# A nanobody against ribosomal protein S6

The only tryptophan in this target, ribosomal protein S6 from Saccharomycetales, lies in a stretch of strand that forms one side of the binding site. A helical surface bearing both aliphatic and charged side chains forms the other. The binder was a 122-residue nanobody, numbered here sequentially along its chain. All structures and changes in binding came from computation, and none was measured.

Target sequence: MLYEIVGIARAVGKETATKETIEVLKTIGKQIIDNRGVVRDIKSWGIRPLPKIMKKHGDSYLYGSFFYLKFDASPGVQSEISRILRVDRRMIRSTVVKLGGESLKNTM

Starting nanobody: QVQLQESGGGLVQAGGSLRLSCAASGTIFIIEDGGWYRQAPGKERELVASITDDLSTKYADSVKGRFTISRDNAKNTVYLQMNSLKPEDTAVYYCAVLVVILPDNPLIELYWGQGTQVTVSS

A model of the two together, with the target as the first chain:
């Protein structure tokens, strides 16, 4: 099944935020690949101001590192990825959308 | 923007060798990770080999000992040396690279090649 994730990682400093975003993406990417999934697309919008102050894991954030992931996986693999992102201290927010199974069009 | 140029595919007899190349070009960027995937007709795309920026590698069990992934950062190129080829290796091979695009607000993007056919005959 085809899924999209939009995620906001914490931005603790320009260089650190980029590295942490890459590490999160590699963590969930490895989970997908190791369980017979395919990572279709990864994009980021970099560090951006949040529309409002967001609180997560005991901290408040004014900025976030925005990323996008499109992938094919089983519903079980998707559920595990959502759990990983929810508990990861580097993550402020994530949203998962299930796409129609036939869309091979560029969603950018 | 980054563009990928794959080369090195083709027809080869079993036991032969091919070297695939994936050259990235475009604006200023760094390749974080590179990899090769393959897809045979009626099958799902599978990872063949991957290589990180610190040169750590991973291989599918079916190709271990026969295939070697490498990278040349000066040329922004990822290679797959395929030795002892078998008919089961017949597939379209896709390069994929995870890139950090500079400058000030670095962007992270995954790029796919268009695919190159590898056919191994008996």

In the starting model, the binder's CDR3 ran alongside the target's strand, with Leu107 against the target's Trp45. Binder Ile108 and Leu110 made backbone hydrogen bonds to target Ser44 and Ile42, respectively. On the helical side, binder Glu32 and Asp33 formed salt bridges with target Lys26, as binder Lys58 did with target Asp34. Each candidate was built on the running best and compared with it.

## The strand edge and the loops

The first candidate, L110I, was predicted to be very harmful. The binder's Leu110 had rested against target Val39, Asp41 and Ile42, and with isoleucine the complex could not be modelled reliably. The two side chains are equally large and similarly hydrophobic, so shape is the likely issue: isoleucine branches next to the backbone and may crowd the paired strands.

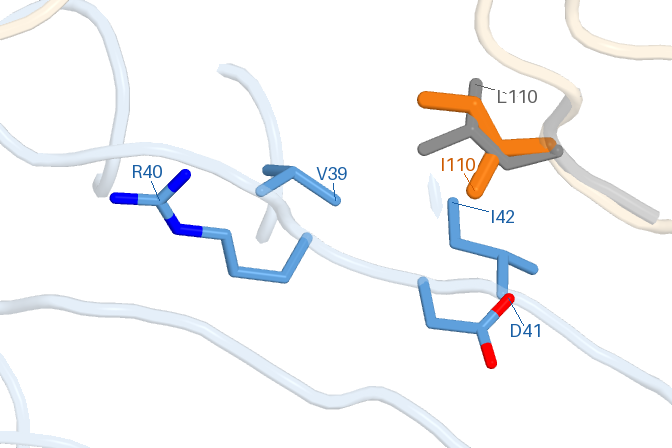
L110I laid onto the earlier design's pose near target Val39, Arg40, Asp41 and Ile42, with the old side chain gray, the new one orange and target residues blue. Only one of the repeated predictions is pictured each time, with dashes for its possible hydrogen bonds; the text counts only contacts that most of the models share.

With I28D/L102K, the modelled interface improved, and this became the running best. Neither binder position, in CDR1 and CDR3 respectively, held a consistent contact with the target before or after, and binder Glu109 lost its packing against target Lys43. The contacts do not explain the gain. Replacing hydrophobic loop residues with charged ones may have acted indirectly.

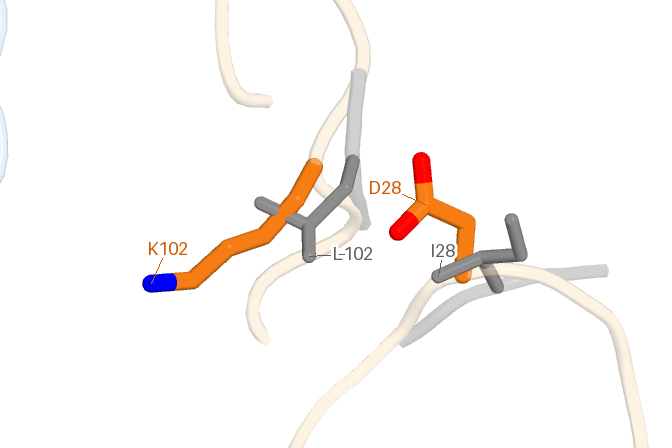
I28D/L102K, with no target residue near enough to be drawn.

## CDR1 and the middle of CDR3

D33Y/D104L ranked worse than the running best. The binder's Asp33 had lain against target Lys26 in a salt bridge, whereas tyrosine only grazed target Ile33. In CDR3, Asp104 had been hydrogen-bonded through backbone to target Lys14, and leucine made no lasting contact. Either loss could have contributed.

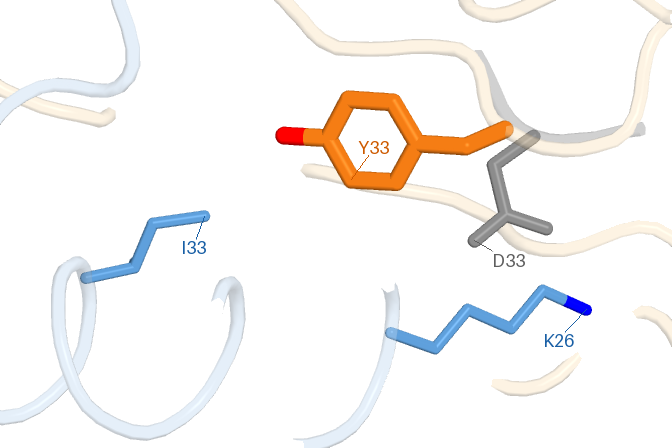
D33Y beside target Lys26 and Ile33.

P103T was expected to help and was carried forward. Neither proline nor threonine at this CDR3 position engaged the target consistently, and binder Ile108 stopped packing against target Ser44 while keeping its hydrogen bonds. Removing the proline ring may have let the loop settle differently, but no new contact accounted for the result.

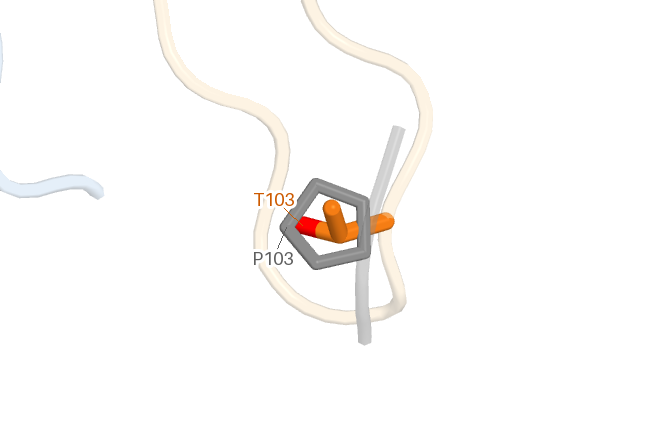
P103T, with no target residue within drawing range.

D33Y on its own was predicted to be harmful. Again the binder gave up a salt bridge to target Lys26 for a glancing touch on target Ile33. This mutation was therefore enough to incur a penalty without D104L, probably because a neutral ring cannot replace a carboxylate as the lysine's partner.

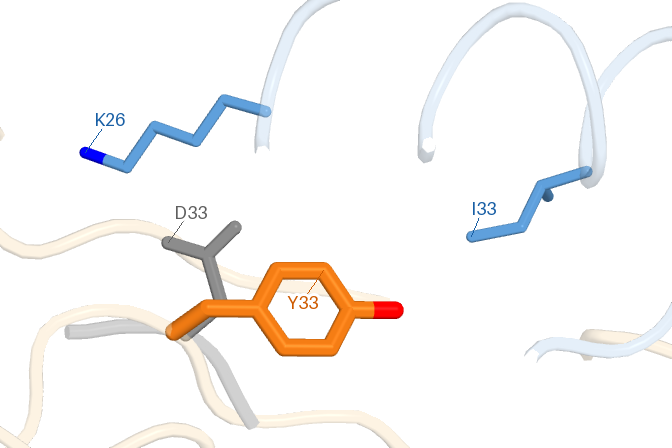
The single mutation D33Y with target Lys26 and Ile33.

The modelled interface deteriorated sharply with N105F/P106Y. The binder's Asn105 had sat against target Gly46 and hydrogen-bonded to the backbone of target Ile47; phenylalanine did neither and only brushed target Lys14 and Thr18. Tyr106 leaned on target Lys14, which proline had scarcely reached, and binder Ile108 regained its packing with target Ser44. The added packing evidently did not compensate, perhaps because the loop needed its polar attachment to the strand.

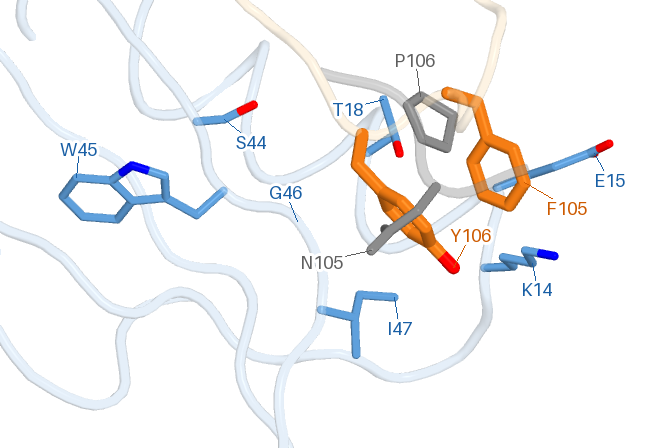
N105F/P106Y among target Lys14, Thr18, Ser44, Trp45, Gly46 and Ile47.

## CDR2 and the helical face

L55G/K58R ranked better and became the running best. Binder position 55 had no sustained target contact as leucine or glycine. At position 58, arginine kept lysine's salt bridge to target Asp34 and added packing against target Ile33 and Asp34, although it also came near the like-charged target Lys30. Arginine's longer reach and flat guanidinium group offer a plausible explanation, but a contribution from L55G cannot be excluded.

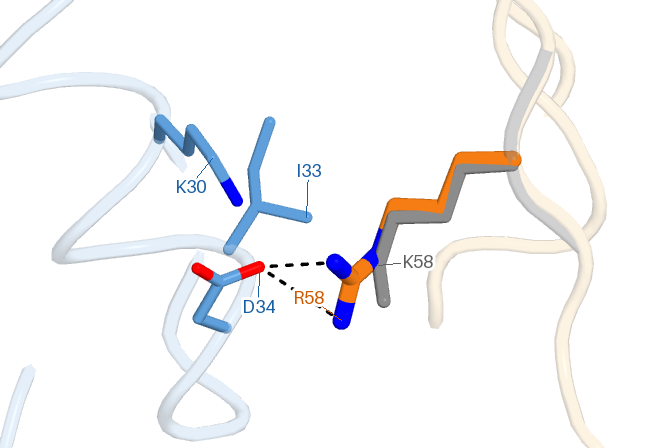
K58R next to target Lys30, Ile33 and Asp34.

## Between helix and strand

P106G/I108P was expected to hurt. The binder's Ile108 had bridged the site, fitting against target Thr21, Ile22 and Leu25 while pairing backbone to backbone with target Ser44. Proline, which has no amide hydrogen, lost that pairing and the Thr21 contact, though it kept another hydrogen bond to Ser44. Gly106 made only faint contacts, as the proline there had. The loop also rearranged: binder Asn105 left target Gly46 and Ile47 for Lys14 and Thr18, and binder Asp104 lost its bond to target Lys14.

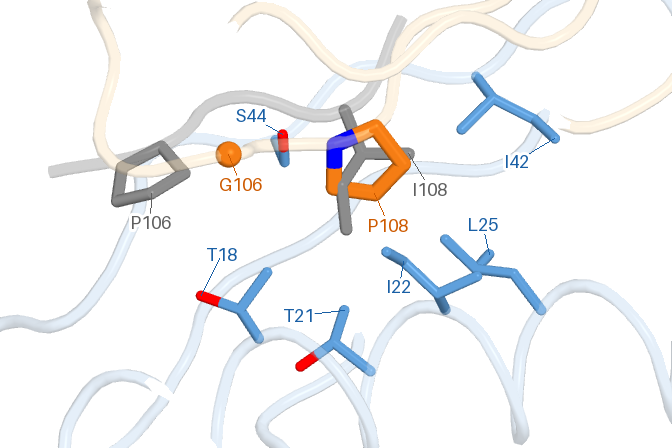
P106G/I108P near target Thr18, Thr21, Ile22, Leu25, Ile42 and Ser44.

R58N/I108V also ranked worse. The binder's Asn58 had none of arginine's hold on target Ile33 and Asp34. Val108 preserved the hydrogen bonds to target Ser44 and the contact with Ile22, but no longer packed against Thr21 or Leu25. Both side chains were shorter and both lost contacts, so the penalty cannot be assigned to either.

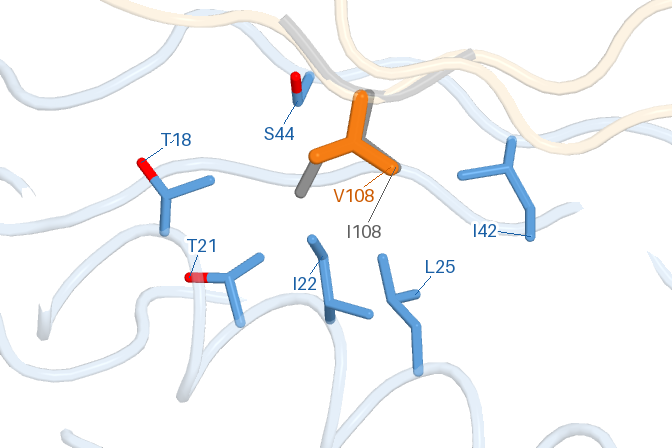
I108V facing target Thr21, Ile22, Leu25 and Ser44.

## Along the paired strands

E109D was predicted to be harmful. The binder's Glu109 only skimmed target Ile42, and aspartate made similarly light contact with Ile42, Lys43 and Ser44. These contacts do not explain the result. Aspartate is generally less comfortable in a strand, which may have mattered between two residues that pair with the target.

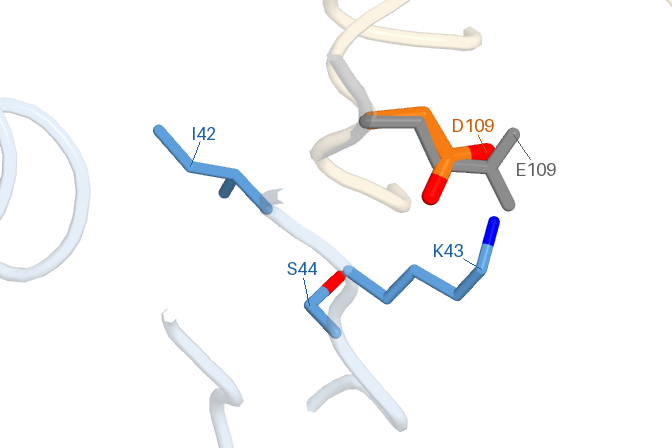
E109D alongside target Ile42, Lys43 and Ser44.

L98I/L110Y ranked far worse. Binder Ile98 still met target Ile42, and Tyr110 kept all of leucine's contacts, including the backbone bond, while adding target Arg40. Binder Asp33 and Ile108 also gained packing, against target Lys26 and Ser44 respectively. The contacts thus give no reason for the drop, although a changed shape at either position may have fitted poorly around target Ile42.

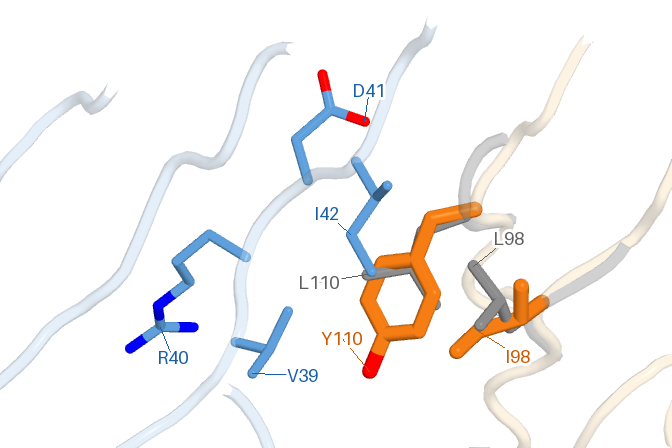
L98I/L110Y around target Val39, Arg40, Asp41 and Ile42.

For E109D/L110I, the modelled interface deteriorated severely. No dependable binding arrangement emerged to replace the one in which binder Leu110 had paired with target Ile42 and Glu109 had lightly touched it. This resembled the result for L110I alone, suggesting that the isoleucine was sufficient to cause it.

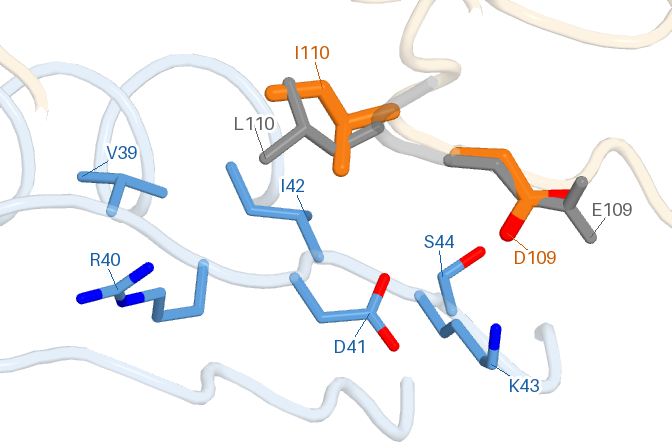
E109D/L110I with the target strand from Val39 to Ser44.

## Contacts on both sides of the site

E32W/L110E was expected to hurt badly. The binder's Glu32 had touched target Ile22 and formed a salt bridge with Lys26, an interaction tryptophan cannot make. Glu110 put a negative charge where leucine had met target Val39, Asp41 and Ile42. Either mutation could have been disruptive, but the placement of this variant was too uncertain to read new contacts from it.

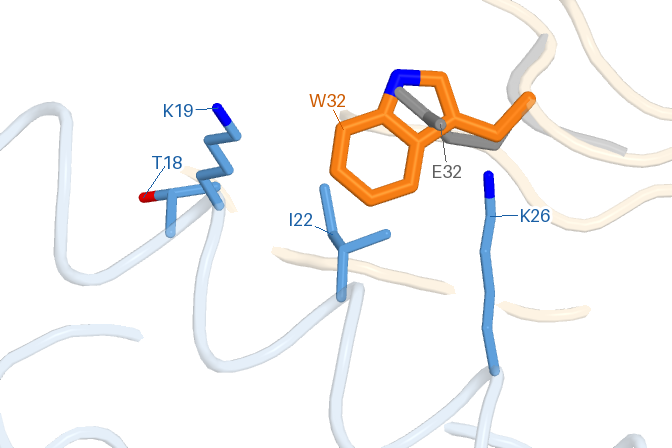
E32W laid onto the earlier design's pose near target Thr18, Lys19, Ile22 and Lys26.

L98Y was predicted to be strongly harmful. The binder's Leu98 had contacted only target Ile42, whereas tyrosine also reached Ile22, Leu25 and Lys26 and hydrogen-bonded to the Ile22 backbone. Elsewhere, binder Tyr37 gained contact with target Val38, and binder Asp104 lost its bond to target Lys14. The larger ring may have wedged into the site and disturbed CDR3, so that touching more of the target did not mean fitting it better.

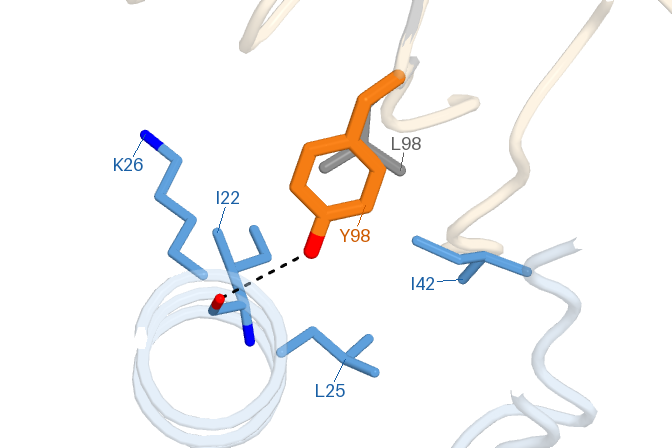
L98Y among target Ile22, Leu25, Lys26 and Ile42.

R58L ranked much worse. Leucine only grazed target Ile33 and Asp34, losing the binder's salt bridge and packing there. It also removed the positive charge near target Lys30, but any relief was apparently outweighed. Together with the lysine and asparagine variants, this suggests that position 58 needs a long, basic side chain.

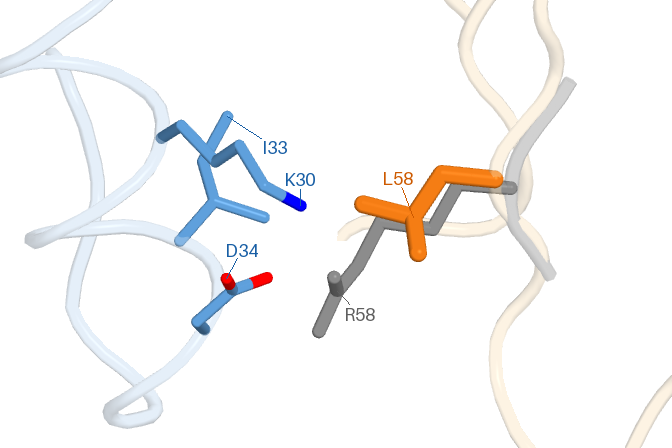
R58L opposite target Lys30, Ile33 and Asp34.

With E109I, the modelled interface deteriorated markedly. Like the binder's glutamate, isoleucine scarcely touched target Ile42, and binder Ile108 regained packing with target Ser44, so the contacts leave the loss unexplained. Isoleucine suits strands well, so strand preference cannot account for both mutations at 109. Glutamate's combination of length and charge, near target Lys43, may be what matters.

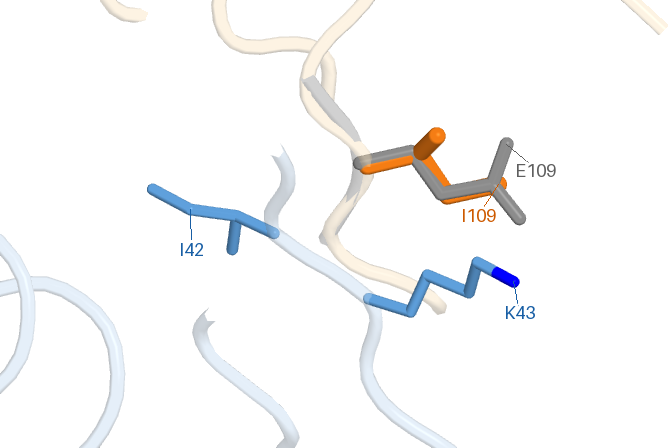
E109I close to target Ile42 and Lys43.

## The whole complex

The best design overall carried I28D/L55G/K58R/L102K/P103T. It ranked far better than the starting nanobody, and its interface was predicted with confidence.

Final nanobody: QVQLQESGGGLVQAGGSLRLSCAASGTDFIIEDGGWYRQAPGKERELVASITDDGSTRYADSVKGRFTISRDNAKNTVYLQMNSLKPEDTAVYYCAVLVVIKTDNPLIELYWGQGTQVTVSS

Of the mutated residues, only Arg58 consistently touched the target. The final model also showed a salt bridge from binder Asp53 to target Lys26, and packing between binder Trp112 and target Val38.

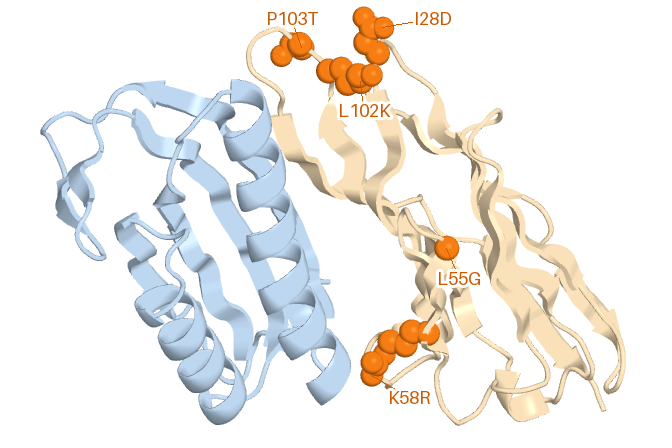
The final complex, with the target pale blue, the binder pale orange and side chains that differ from the start as orange spheres.

## What the target wants

The predictions favored a CDR3 paired with the target's strand at Ile42 and Ser44. Binder position 110 was best as leucine, with even isoleucine poorly tolerated. Position 108 appeared to need an isoleucine-sized side chain reaching target Thr21, Ile22 and Leu25, along with a free backbone amide. Leucine at binder 98 and glutamate at 109 were preferred, and the polar Asn105 seemed to secure the loop at target Ile47, although it was never changed alone.

On the helical face, the predictions favored complementary charge: acidic binder residues around target Lys26, with the clearest evidence for Asp33, and a long basic residue at binder 58 for target Asp34. They argued against an aromatic ring at binder 98 or 33, against shortening or neutralizing 58 or 109, and against judging a mutation by added contacts alone. Loop positions without steady target contact, namely 28, 55, 102 and 103, offered the most room for change.